The target was the flagellar protein FliJ from Parahaliea.

Target sequence: MNGPLNTLIELAQKTCDSAGRNLAEEHQRSVQASDQLAALRQYRSEYAERMQAALRSGTDAATLANFRAFLQSLDQAIERARTGAEQQEKRVEGSRQQWRQERQRLSSFDTLANRQNQREQQQDRRRELLQNDEFTSNHSARLRLQAEQAEL

Starting minibinder sequence: MSERLRIYEEVLKELARRRGLDPEEMSPRELMDFAFRLAREREEEVKEVLRRRGFYPSASPPGLVLAAVLRAQGGSPEEIDEIFEKFE

Predicted complex (target, then binder):
């Protein structure tokens, strides 16, 4: 096996593995961001129902104003979470593209290594056949000489 | 960090300890999930503890939830204080 090509494959494998770990980390962050957004939206829905129930039962102006102020603040937090999840998805896609590039580079090196191994194996077989032919030829010549001497 | 934010965090930690949880070992995400449960199931307990600390939220008892959410989003105390200055 060619030592320099093996070194390149080892380095490409390490780079590909690192890109894969980074992709996994970014995807985990994306899942966490999506879950947080869903929890906020659920809580917002529940709180809005409480406000509507308070309106139907009758409530004072100060209490209603506080319901509205909280919903506005919660909507701001929801918008921050939505924007953050969107940005996190972009980071996942960038990490996926980097991983694909490193995987393709590794595949290219593997292809070259296989071609090199095939050529080396063919050369080894050819050398072995030549050595065997030389041995067989010398052995056969020795046997023929012995057989000729036995006939007189 | 504002007095309001400190009170919200202290109350959240106190309520966690009442249930046998260790708030110092809880992540910001775990604290947020806990805050959601408190707001849904134990609103009057939350109000009582806040009142004992001299904090009288009108119809804004979910301020504790908002603080926990903003912390889980990675907000700094300064960023959170700015939001609470708009939110009474």
């Amino acid at each position: 096996m060619n030592g320099p090509l093996n070194t390149l494959i080892e380095l490409a494998q390490k780079t590909c593995d690192s890109a894969g770990r980074n992709l996994a980390e970014e995807h985990q962050r994306s899942v966490q961001a999506s879950d947080q957004l869903a929890a906020l939206r659920q809580y917002r829905s529940e709180y809005a129902e409480r406000m509507q129930a308070a309106l139907r039962s009758g409530t004072d102006a100060a209490t209603l104003a506080n319901f509205r102020a909280f919903l506005q603040s919660l909507d701001q937090a929801i918008e921050r979470a939505r924007t953050g999840a969107e940005q996190q998805e972009k980071r996942v896609e960038g990490s996926r593209q980097q991983w694909r590039q490193e995987r393709q580079r590794l595949s290219s090196f593997d292809t070259l290594a296989n071609r090199q191994n095939q050529r080396e194996q063919q050369q080894d077989r050819r050398r072995e056949l030549l050595q065997n032919d030389e041995f067989t030829s010398n052995h056969s010549a020795r046997l023929r000489l012995q057989a000729e001497q036995a006939e007189l | 960090m504002s007095e309001r934010l400190r009170i919200y965090e202290e109350v959240l930690k106190e309520l966690a300890r009442r249930r046998g949880l260790d708030p110092e070992e809880m992540s910001p995400r775990e604290l947020m999930d806990f805050a959601f449960r408190l707001a849904r199931e134990r609103e009057e307990e939350v109000k009582e503890v806040l009142r004992r600390r001299g904090f009288y939220p009108s119809a804004s008892p979910p301020g504790l939830v908002l603080a926990a959410v903003l912390r889980a989003q990675g907000g700094s105390p300064e960023e959170i204080d700015e939001i609470f200055e708009k939110f009474e």

Nothing was tested at the bench: all structures and all effects on binding were computed predictions.

## Mutant 1: R40A

The replacement R40A, in helix 2 of the binder, was predicted to impair binding. The arginine had lain against target E46 and formed a salt bridge with it, and the mutant could not be placed reliably on the target. Alanine was probably too short to reach this surface. The starting design remained the parent.

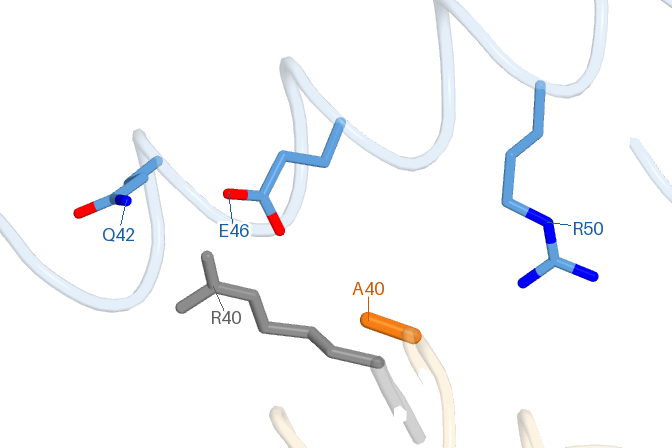
R40A beside target Q42, E46 and R50, with the old side chain in gray, the new one in orange and target residues in blue. Only one of the repeated predictions is pictured each time, with dashes for its possible hydrogen bonds; a bond that most other predictions lack is treated as absent in the text.

## Mutant 2: R40K+Q73Y

R40K+Q73Y underperformed in silico. Lysine preserved the charge that had paired with target E46, while tyrosine displaced a helix 3 glutamine hydrogen-bonded to the backbone of target A77. No dependable binding mode emerged, so neither replacement could be singled out, and both were discarded.

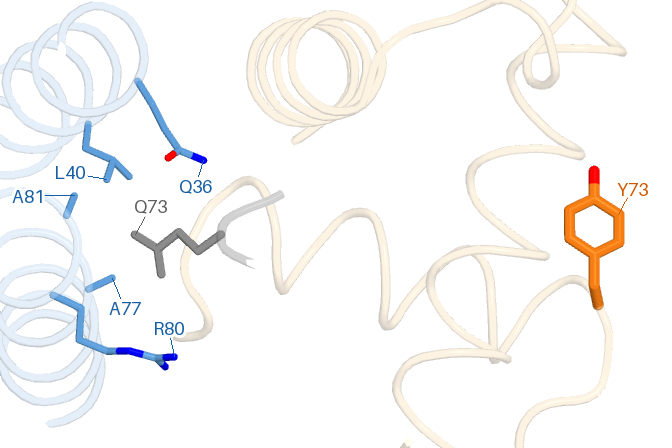
Q73Y, overlaid on the parent's pose, near target Q36, L40, A77 and R80.

## Mutant 3: P62E

With P62E, in helix 3, the modelled interface improved greatly. Glutamate kept the proline's packing against target Y47 and F70 and added a hydrogen bond to Y47. It seemed to suit this aromatic site by offering methylene groups to the rings and a carboxylate to the tyrosine hydroxyl. Elsewhere, binder R29, V65 and Q73 gained contacts with target D35, F70 and R80, respectively. This mutant became the parent.

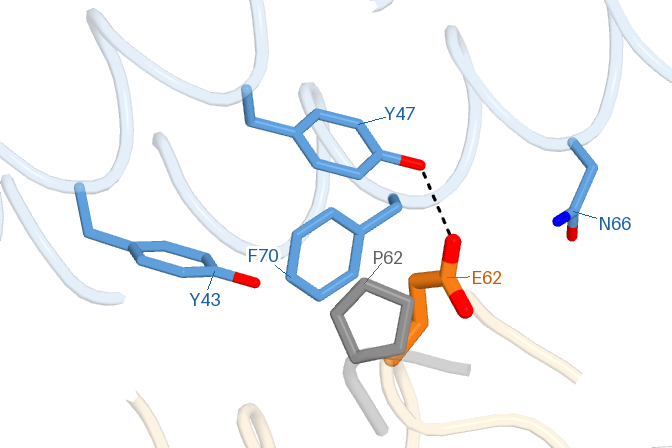
P62E among target Y43, Y47, N66 and F70.

## Mutant 4: M32G+R40A

M32G+R40A was predicted to destabilize the complex severely and was rejected. Binder M32 had rested on target Q36, and R40 had paired with target E46; neither small substitute kept a lasting contact. Binder F36 also parted from target A39. The loss probably reflected the stripping of two long side chains from helix 2, which glycine may also have loosened.

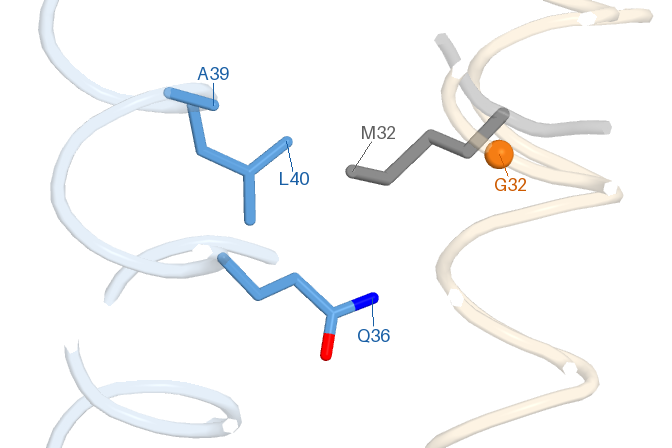
M32G opposite target Q36, A39 and L40.

## Mutant 5: R29Q+R40M

R29Q+R40M outperformed the parent in silico. Methionine gave up the salt bridge to target E46 but lay along E46 and R50, with a backbone hydrogen bond to the latter. Q29 only grazed target Q36, whereas R29 had leaned on target D35. Binder M32 and D33 gained contacts with target Y43, although V65 lost one. A long side chain at position 40 apparently could serve without a charge, but the two replacements were not separated. Both were carried forward.

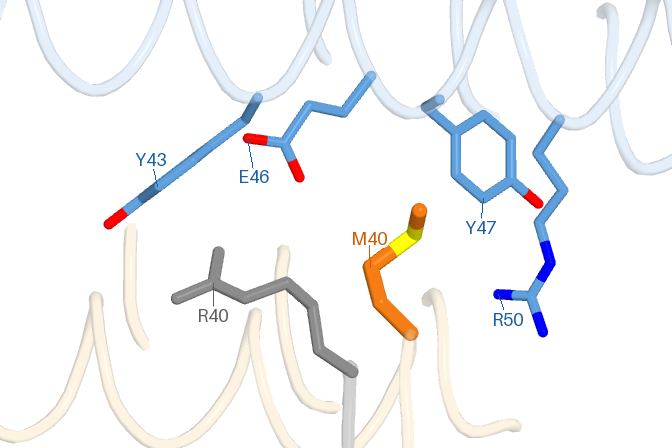
R40M alongside target Y43, E46, Y47 and R50.

## Mutant 6: R19E+S60A+A72V

The modelled interface deteriorated sharply with R19E+S60A+A72V, and the parent was kept. Binder R19, in helix 1, and S60, in a loop, had made no persistent target contact, while A72, in helix 3, had only brushed target Q36. The mutant had no trustworthy pose, and these sparse contacts did not explain so large a loss.

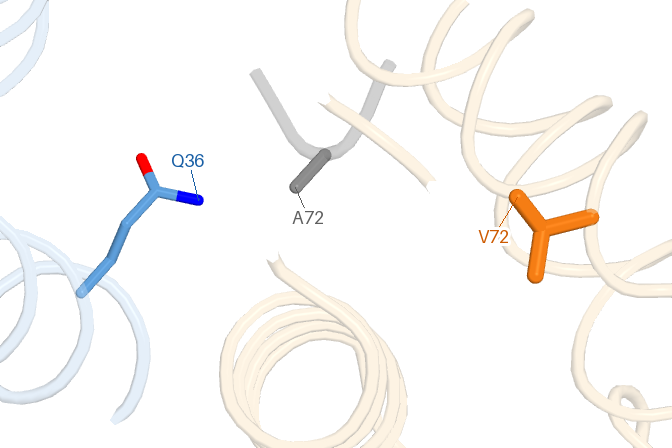
A72V, overlaid on the parent's pose, next to target Q36.

## Mutant 7: E62A+Q73K

E62A+Q73K was predicted to diminish binding greatly. Binder E62 had hydrogen-bonded to target Y47 and N66 while touching Y47 and F70, and Q73 had bonded to the backbone of target A77. Alanine lacked the carboxylate, and lysine may have been repelled by nearby target R80, but the mutant's placement was too uncertain to confirm either explanation. Neither replacement was retained.

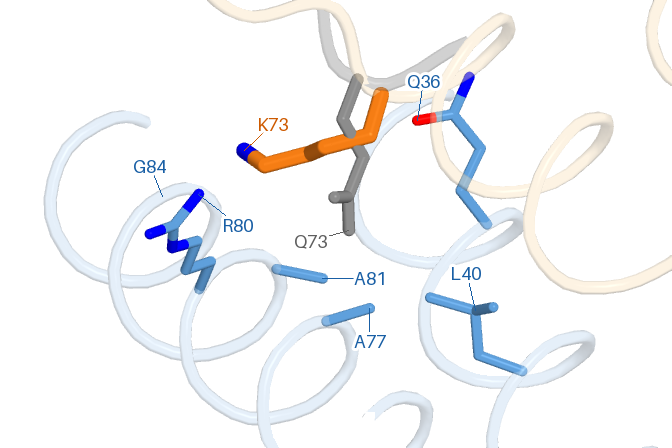
Q73K amid target Q36, L40, A77, R80 and A81.

## Mutant 8: D33N+A39E+F87Y

D33N+A39E+F87Y was predicted to stabilize the complex. Binder A39 had offered only a backbone hydrogen bond to target R50, whereas E39 formed a salt bridge with R50, hydrogen-bonded to target Y43 and lay against Y47. N33 surrendered the aspartate's bonds to Y43 and merely skimmed target A39. In helix 4, Y87 covered target A69 and F70 as phenylalanine had. The contacts pointed to E39 as the likeliest contributor, without isolating it. The triple mutant became the parent.

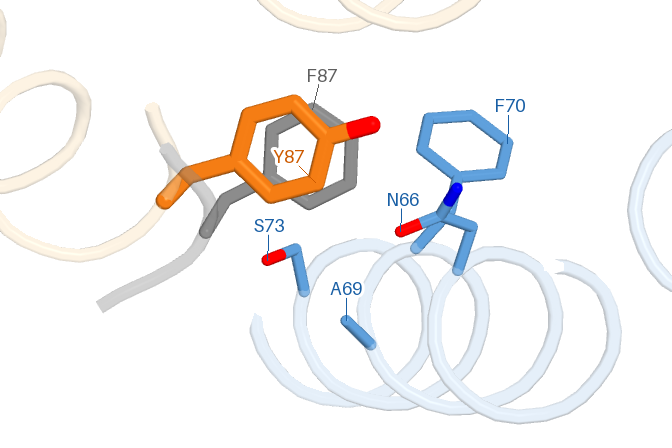
F87Y facing target N66, A69, F70 and S73.

## Mutant 9: F36R

F36R, in helix 2, underperformed in silico and was dropped. Phenylalanine had spanned target A39, L40 and Y43, but arginine reached only Y43, and binder Q29 and M40 lost packing as well. A charged side chain was presumably a poor substitute for an aromatic ring on this largely nonpolar patch.

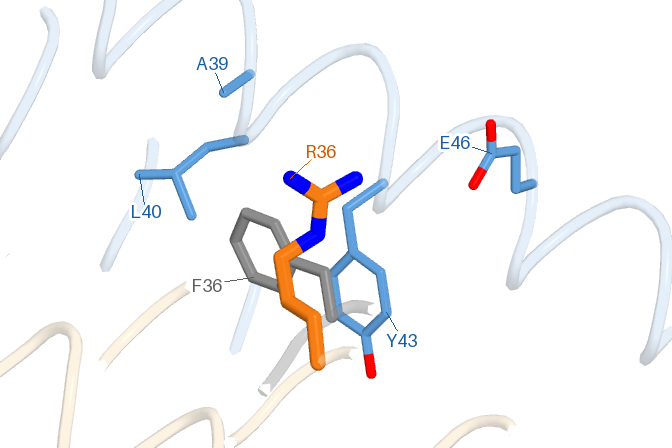
F36R with target A39, L40, Y43 and E46.

## Mutant 10: R37T

R37T left predicted binding essentially unchanged. The helix 2 arginine had formed a salt bridge with target E46, whereas threonine made no sustained contact; binder E39 picked up a backbone hydrogen bond to target R50. The bridge seemed to be worth little, as is common for ion pairs that compete with water. The parent was retained.

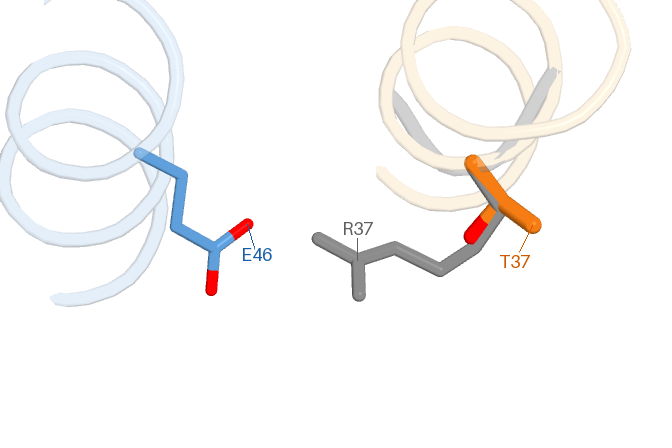
R37T across from target E46.

## Mutant 11: R37K+E43F

The modelled interface neither improved nor deteriorated appreciably with R37K+E43F. Lysine, despite its charge, did not maintain the bridge to target E46. Binder E43 had scarcely reached target R50, and phenylalanine found no regular partner. Both helix 2 positions appeared peripheral in this parent, which stayed in place.

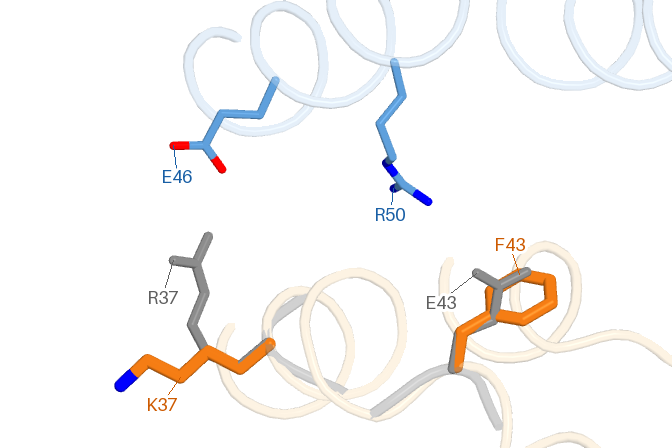
R37K+E43F near target E46 and R50.

## Mutant 12: E39R

E39R was predicted to impair binding severely. Arginine still touched target Y47 and made a backbone hydrogen bond to target R50, but the bond to Y43 vanished and the salt bridge gave way to two neighboring positive charges. Binder E62 also lost its hold on Y47. Charge reversal thus appeared to disturb the surrounding network, and a new bridge from binder E43 to R50 did not compensate. The mutant was rejected.

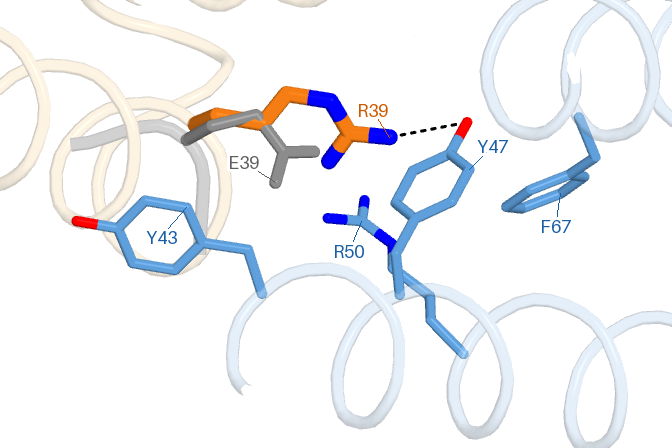
E39R among target Y43, Y47, R50 and F67.

## Mutant 13: E39P+L66I

E39P+L66I underperformed by a wide margin in silico and was set aside. Proline made only a backbone hydrogen bond to target R50, forfeiting the glutamate's interactions with Y43, Y47 and the charge of R50, and it may have strained helix 2. In helix 3, I66 kept the leucine's contact with target S73 and added F70. Position 39 was therefore the more plausible cause, although L66I was not tried alone.

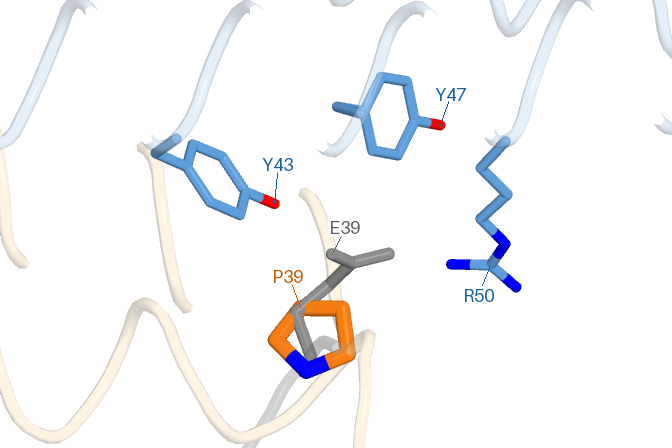
E39P beside target Y43, Y47 and R50.

## Mutant 14: Q29S

Q29S made little difference to predicted binding. Serine still rested against target Q36 but lacked the glutamine's hydrogen bond, and the backbone bond from binder A72 to Q36 also disappeared. Neither bond seemed essential. The parent kept Q29.

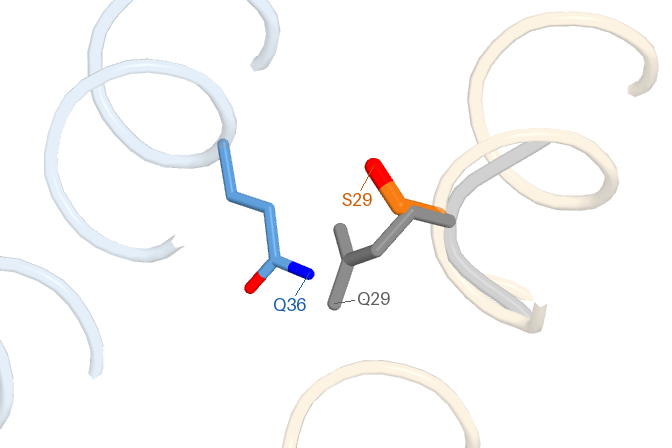
Q29S next to target Q36.

## Mutant 15: N33Q

In silico, N33Q performed about as well as the parent and was not adopted. Both amides made only glancing contact with target A39, suggesting that an extra methylene group had little to gain at this edge of the interface.

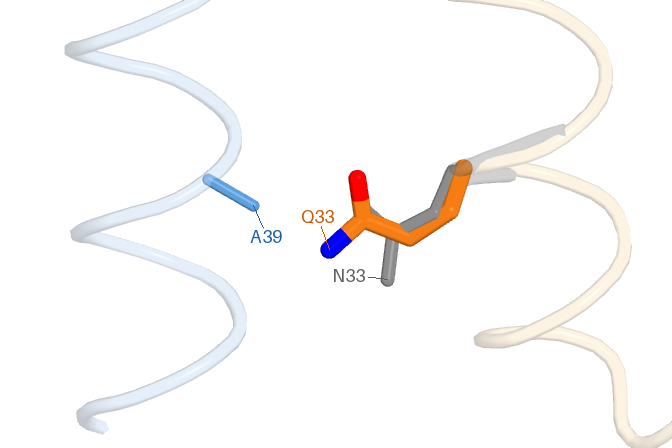
N33Q opposite target A39.

## Mutant 16: M32F

M32F was predicted to diminish binding. Methionine had lain against target Q36, but the new ring settled on target A39 and L40, which binder F36 then vacated. Binder E39 also shifted its packing from target Y47 to Y43. The two phenylalanines seemed to compete for one patch, so the parent kept its methionine.

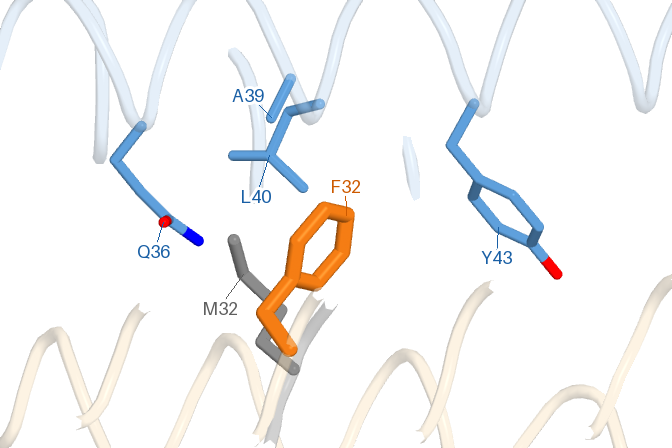
M32F facing target Q36, A39, L40 and Y43.

## Mutant 17: E62W

With E62W, the modelled interface deteriorated greatly. Tryptophan spread over target Y47, N66, F67 and F70, but the hydrogen bond to Y47 was lost, and binder Y87 no longer reached F70. Broader packing apparently could not make up for a well-placed polar bond and a neighbor's lost contact. The replacement was discarded.

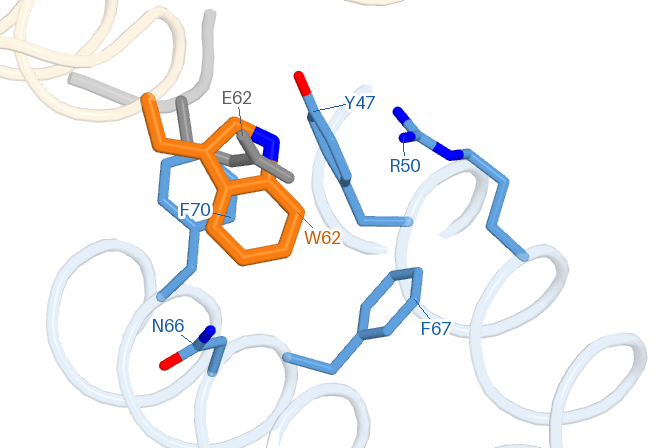
E62W amid target Y47, N66, F67 and F70.

## The resulting design

The best design was mutant 8, which carried R29Q+D33N+A39E+R40M+P62E+F87Y relative to the starting sequence. It far outperformed the starting design in silico, and its interface was modelled with confidence.

Final sequence: MSERLRIYEEVLKELARRRGLDPEEMSPQELMNFAFRLEMEREEEVKEVLRRRGFYPSASPEGLVLAAVLRAQGGSPEEIDEIFEKYE

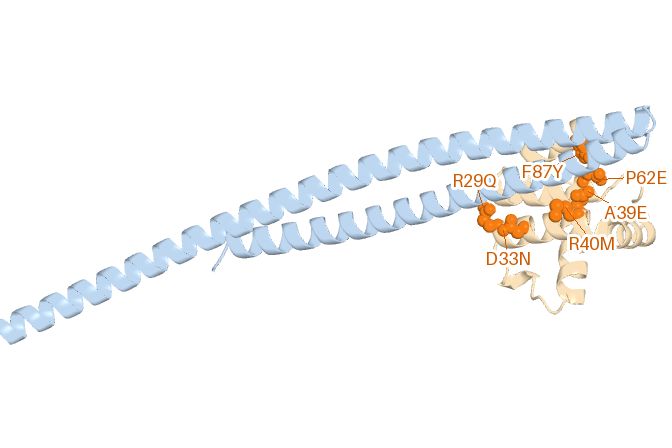
The whole final complex, with the target in pale blue, the binder in pale orange and the side chains that differ from the start as orange spheres.

The predictions favored glutamates at binder positions 39 and 62 most clearly. E39 paired with target R50 and hydrogen-bonded to Y43, while E62 hydrogen-bonded to target Y47 and lay against F70. Around them, the models preferred nonpolar packing: an aromatic ring at binder position 36 over target A39, L40 and Y43, a flexible methionine at 32, and a long side chain, such as methionine, at 40. Binder V65, L66, V69 and Y87 extended this packing, and Q73 supplied hydrogen bonds to target Q36, A77 and R80, although none of these was varied alone. Binder positions 29, 33, 37 and 43 tolerated the replacements tried.

The predictions argued against a positive charge at binder position 36 or 39, a bulky ring at 32 or 62, and alanine at 40. Less directly, because they came in combinations, they also disfavored glycine at 32, proline at 39, alanine at 62, and lysine or tyrosine at 73.